The target is the toxin RelG.

Target sequence: MSYTVHILPRAQRQLAKLPAEVYPRVREALRALAEEPRPVGCRKLVGREGWRLRVGQYRVIYEIDDEQRLVTILDIGHRREVYRNSL

Starting minibinder sequence: DNEAKDKDLRVTKYVPRPKENKLDLYFEDKNGNKFSATISLPKKYKGATVSASVLDQDKDYVYLLLKVKLDGKTYYNLVIIAKKSLKLLQ

All structures and binding outcomes described here are computed predictions, not measurements.

The first candidate carries N77M. Binder Asn77 lies in strand 6, in light contact with target His6, Ile7, Leu8, Pro9 and Gln12. Benchmarked against the parent sequence, the variant ranks lower for predicted binding. Methionine rests against target Leu8 and Pro9, but neighbouring binder Tyr76 loses its backbone hydrogen bond to target Gln12. The longer side chain may gain its nonpolar contact by disturbing the fit around it.

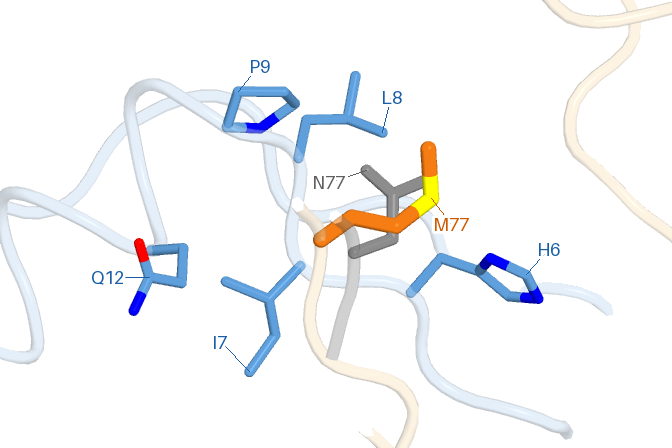
N77M is shown near target His6, Ile7, Leu8, Pro9 and Gln12, with the old side chain gray, the new one orange and target residues blue. In every panel, a dashed line is a polar contact in that particular model; some don't hold up in repeat predictions, and the text doesn't count them.

Y61Q alters strand 5, where binder Tyr61 leans on target Arg31 and hydrogen-bonds to Glu35, both in a helix. The variant is predicted to be affinity-lowering. Glutamine still contacts Arg31 and hydrogen-bonds to its backbone, but the bond to Glu35 is gone. A flexible amide is probably a poor replacement for a broad, flat ring beside an arginine.

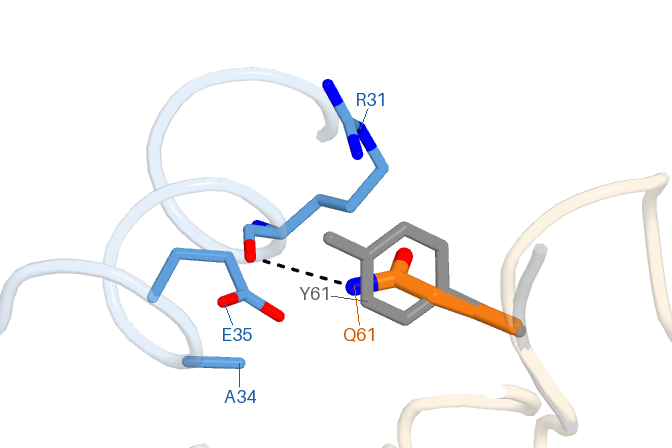
Y61Q is shown with target Arg31, Ala34 and Glu35.

I39Y replaces binder Ile39 in strand 3, which sits against Thr4 on a target strand. The modelled interaction loses a great deal of strength against the parent sequence. Tyrosine finds no lasting contact, and the binder adopts a different pose. The ring is probably too bulky for the space that isoleucine fills.

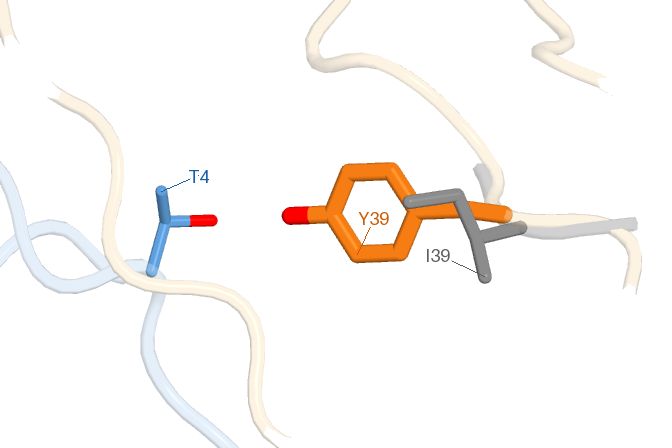
I39Y is shown with target Thr4, with the old binder laid onto the new pose.

I80V shortens a strand 6 side chain. Binder Ile80 pairs its backbone with target Val5, while its side chain nestles among Val5, Ile7, Leu30 and Arg31. Built from the parent sequence, this variant is the weaker predicted binder. Valine keeps the backbone bond and the Val5 contact but no longer reaches the others, and a new hydrogen bond from binder Asn77 to target His6 does not compensate. The missing methyl group likely leaves a gap between the target's strand and helix.

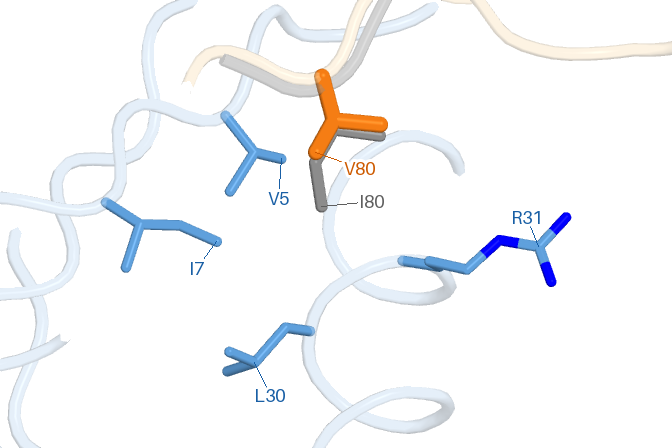
I80V is shown with target Val5, Ile7, Leu30 and Arg31.

Y61F removes the hydroxyl from binder Tyr61, the residue that contacts target Arg31 and hydrogen-bonds to Glu35. Per the model, binding moves upward relative to the parent sequence. Phenylalanine stays against Arg31 and gives up the hydrogen bond. Together with the glutamine result, this suggests that the ring is the valuable part. An exposed hydrogen bond competes with water and may contribute little, although the contacts do not show why removing it helps. Y61F is carried forward into the parent sequence.

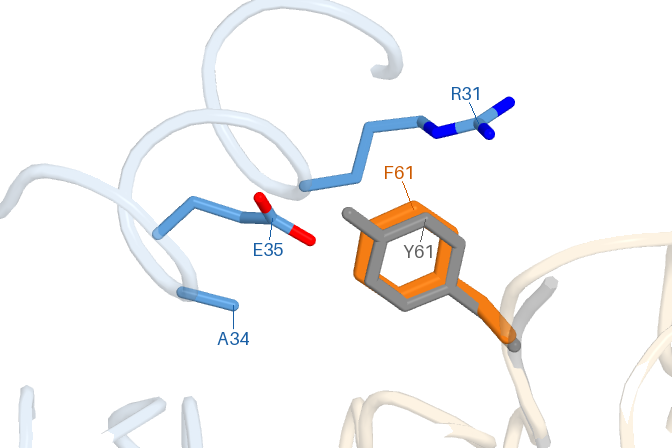
Y61F is shown with target Arg31, Ala34 and Glu35.

V68I enlarges binder Val68, a strand 5 residue with no persistent target contact. Interaction with the target is expected to be essentially unaffected. Isoleucine makes no lasting contact either, so its extra methyl group apparently has nothing to offer the interface. The parent sequence keeps valine.

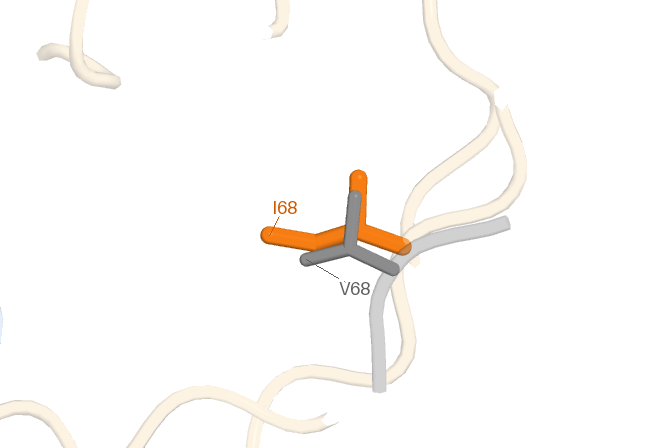
V68I is shown, with no target residue close enough to draw.

L41I shifts the branch point of binder Leu41 in strand 3, which grazes target His6 and Leu70. The variant ranks about equally with the parent sequence for predicted binding. Isoleucine retains only a faint contact with Leu70. Such marginal contacts probably matter too little to distinguish the isomers, and leucine stays.

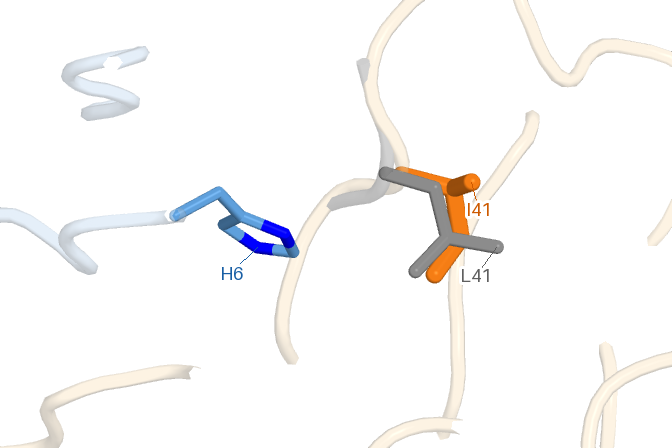
L41I is shown with target His6.

N77R puts a long, positively charged side chain in place of binder Asn77, which brushes target His6 through Pro9 and Gln12. The model marks this variant as strongly affinity-lowering. It cannot place the binder reliably, so no new contacts can be described. Since methionine also fares poorly here, a reasonable inference is that the position has little room for long side chains, with charge perhaps adding to the cost.

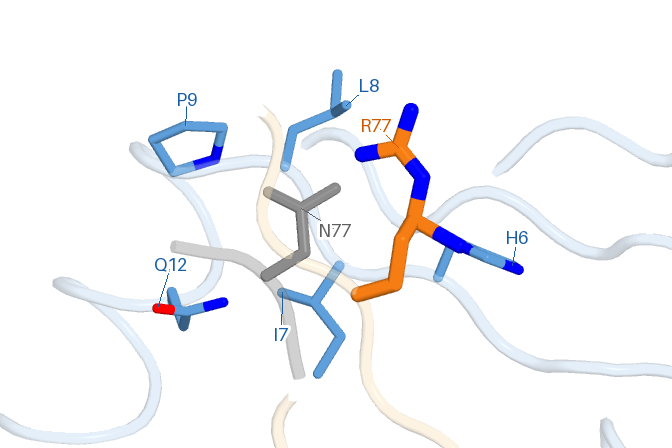
N77R is shown with target His6, Ile7, Leu8, Pro9 and Gln12.

D58E lengthens binder Asp58 in strand 4, which forms a salt bridge with target Arg31. The predicted interaction roughly keeps the strength of the parent sequence. Glutamate bridges to both Arg27 and Arg31 on the target helix, and binder Tyr63 settles against Arg27. The added contacts may be offset by the cost of ordering a more flexible side chain. The substitution is not retained.

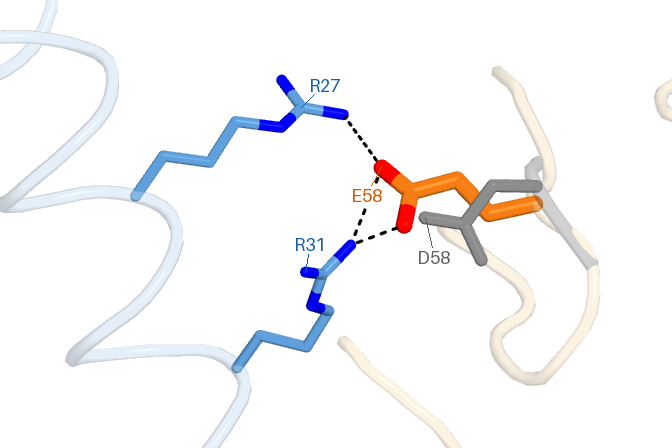
D58E is shown with target Arg27 and Arg31.

D56N neutralizes binder Asp56, also in strand 4 but without a steady target partner. This variant is modelled as neither appreciably stronger nor weaker than the parent sequence. Asparagine likewise makes no stable contact. An acid that is not paired with the target seems dispensable, and the parent sequence is unchanged.

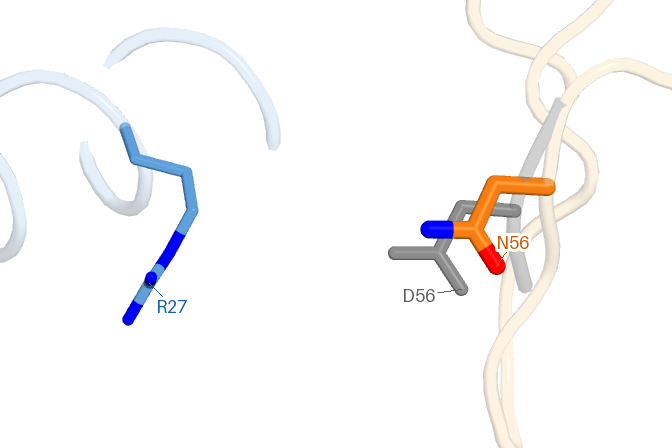
D56N is shown with target Arg27.

D58H exchanges binder Asp58, the salt-bridge partner of target Arg31, for histidine. Computed binding moves sharply downward relative to the parent sequence. Histidine hydrogen-bonds to Arg31, but as a mostly neutral residue it cannot supply the opposite charge. Because glutamate is tolerated, negative charge appears to matter more here than exact side-chain length.

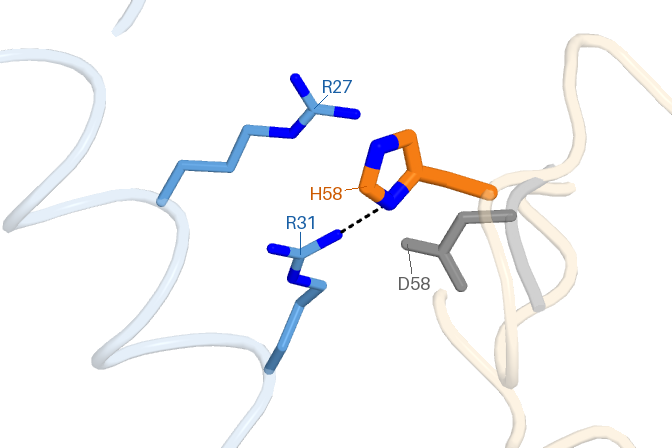
D58H is shown with target Arg27 and Arg31.

L66S makes binder Leu66 small and polar. The leucine lies in strand 5 and only skims target His6. Under this variant, the predicted interaction is largely unaffected. Serine loses that slight contact, which suggests that it contributes little to binding. The parent sequence keeps leucine.

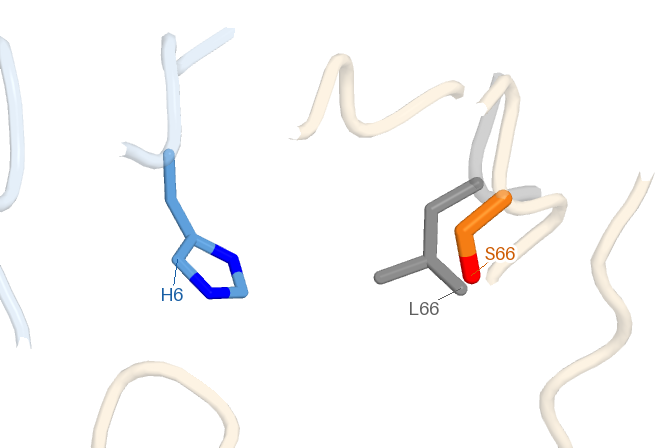
L66S is shown with target His6.

Y63F removes the hydroxyl from binder Tyr63 in strand 5. In the parent sequence, this residue makes only light contact with target Arg27 and Arg31. Benchmarked against that parent, the variant ranks far lower for predicted binding. Phenylalanine lies against both arginines, so the contacts alone do not explain the drop. Tyr63 does hydrogen-bond to Arg31 in the starting design, hinting that its hydroxyl helps to hold that residue. The same chemical change thus gives opposite predictions at binder positions 61 and 63.

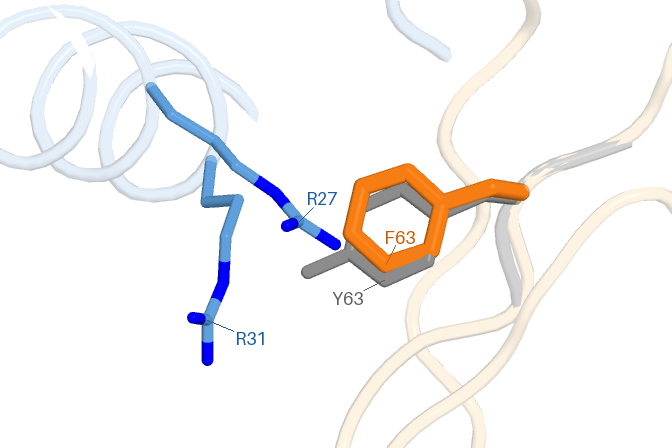
Y63F is shown with target Arg27 and Arg31.

F61D introduces an acid at binder Phe61, whose ring rests on target Arg31. The variant is classed as strongly affinity-lowering in the prediction. Aspartate does form a salt bridge with Arg31, and binder Tyr63 gains contact with target Arg27. As with glutamine, however, the aromatic surface is lost, which is the likely cost. The new charge may also be repelled by target Glu35, the former partner of the tyrosine at this position.

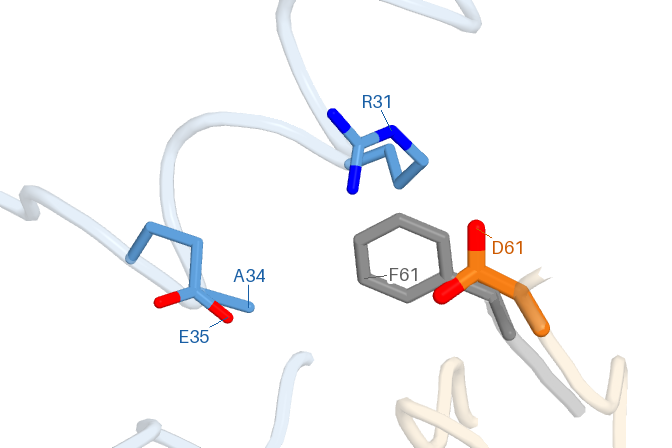
F61D is shown with target Arg31, Ala34 and Glu35.

K44D reverses the charge of binder Lys44, a loop residue that just reaches target Leu8. The modelled interaction loses strength against the parent sequence. Aspartate has no persistent target contact. Lysine's long hydrocarbon stem may suit the neighbouring leucine better than a short acid does, but so faint a contact explains the result only in part.

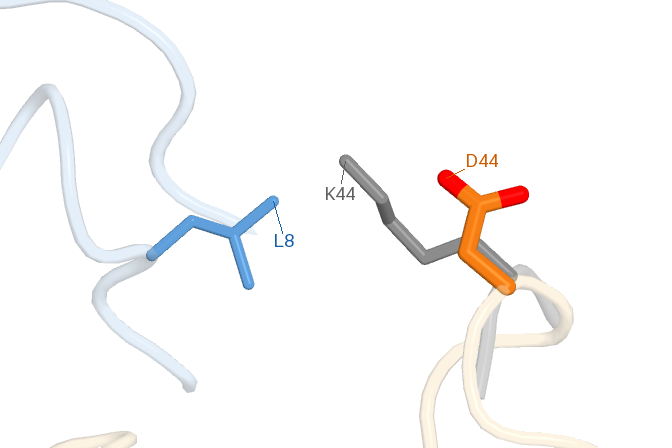
K44D is shown with target Leu8.

A82R extends binder Ala82 in strand 6, which lightly touches target Ser2 and Glu35. The variant is predicted to bind about as strongly as the parent sequence. Arginine lies along Glu35 and forms a salt bridge with it, while binder Lys84 loses its own bridge to that glutamate. One positive partner appears simply to replace another, and the substitution is not kept.

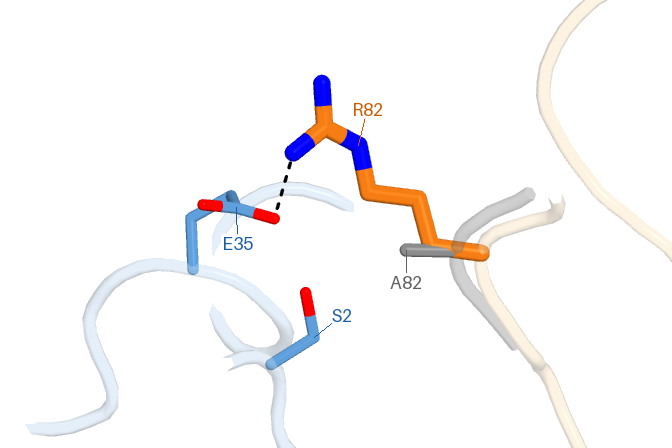
A82R is shown with target Ser2 and Glu35.

N33K adds a positive charge at binder Asn33, a strand 3 residue that lies away from the target. Per the model, binding moves neither up nor down to any real degree. Lysine also finds no target partner, so the charge is probably too remote to matter. Asparagine remains in the parent sequence.

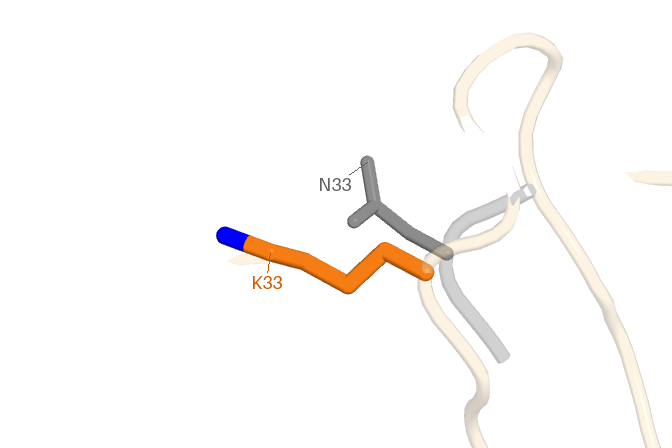
N33K is shown, with no target residue near enough to include.

A82P places proline at binder Ala82, which has only glancing contact with target Ser2 and Glu35. Under this variant, interaction with the target is predicted to be favoured. Proline fits against target Ser2 and Ala34, and the salt bridge from binder Lys84 to target Glu35 survives. Unlike arginine, the compact ring seems to add contact without displacing an existing partner, and it may also stiffen the backbone. A82P joins Y61F in the parent sequence.

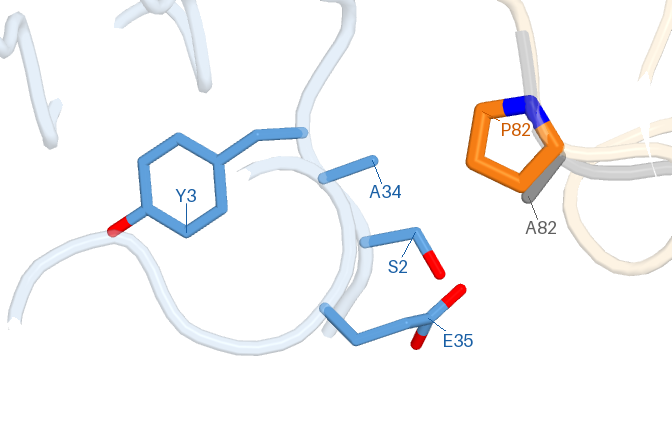
A82P is shown with target Ser2, Tyr3, Ala34 and Glu35.

T74V swaps a hydroxyl for a methyl group at binder Thr74, a strand 6 residue without a stable target contact. The variant ranks about level with the parent sequence for predicted binding. Valine stays clear of the target too, which probably explains the indifference. A salt bridge appears elsewhere, from binder Asp58 to target Arg27, without a clear benefit. The substitution is not carried forward.

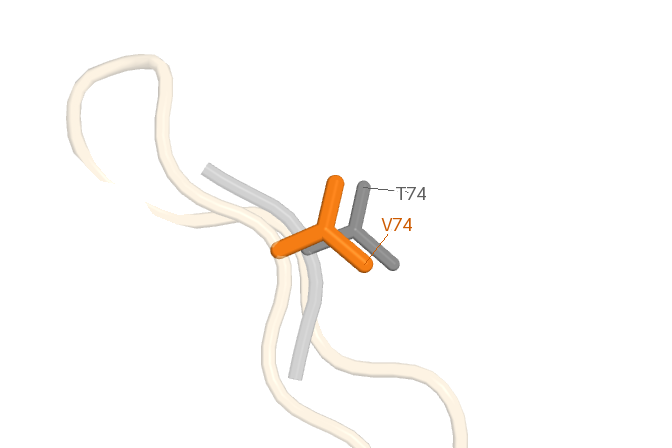
T74V is shown, with no target residue within drawing range.

The best design overall is Y61F/A82P. It ranks above the starting design for predicted binding, and its interface is modelled with confidence.

Final sequence: DNEAKDKDLRVTKYVPRPKENKLDLYFEDKNGNKFSATISLPKKYKGATVSASVLDQDKDFVYLLLKVKLDGKTYYNLVIIPKKSLKLLQ

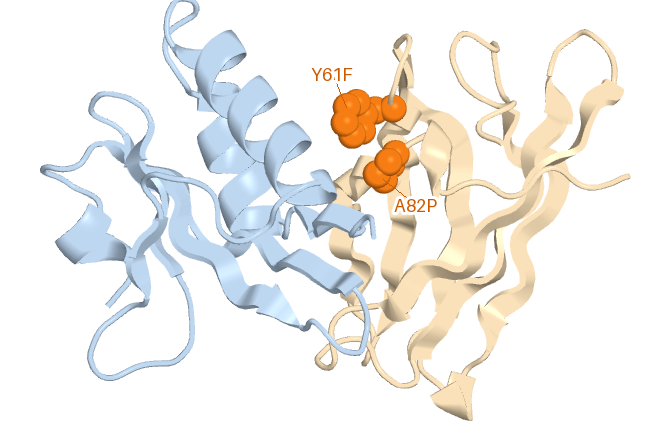
The final complex is shown with the target pale blue, the binder pale orange and the side chains changed by Y61F/A82P as orange spheres.

The predictions favour a binder that pairs a strand with the target's N-terminal strand while also engaging the adjacent helix. Binder Leu78 and Ile80 supply the backbone pairing, with target Ile7 and Val5 respectively. Position 80 needs a hydrophobic side chain long enough to reach target Ile7 and Leu30, and position 39 suits a compact, branched one against target Thr4. Binder Ser40, Pro42 and Val79 surround target His6, while binder Tyr45 and Tyr75 cover target Leu8 and Pro9, although these residues are not varied here.

On the helix, the predictions favour meeting target Arg31 with an acid at binder position 58, an aromatic ring at 61, preferably phenylalanine, and tyrosine with its hydroxyl at 63. Proline at binder position 82 fits by target Ser2 and Ala34, leaving binder Lys84 to pair with target Glu35.

The changes to avoid, according to the model, are a bulky ring at binder position 39, an acid at 44, loss of charge at 58, a polar replacement for the ring at 61, loss of the hydroxyl at 63, long side chains at 77 and a shorter one at 80. Substitutions away from the interface leave predicted binding much as it is, and a new hydrogen bond or salt bridge is no assurance of a gain when it displaces an existing contact.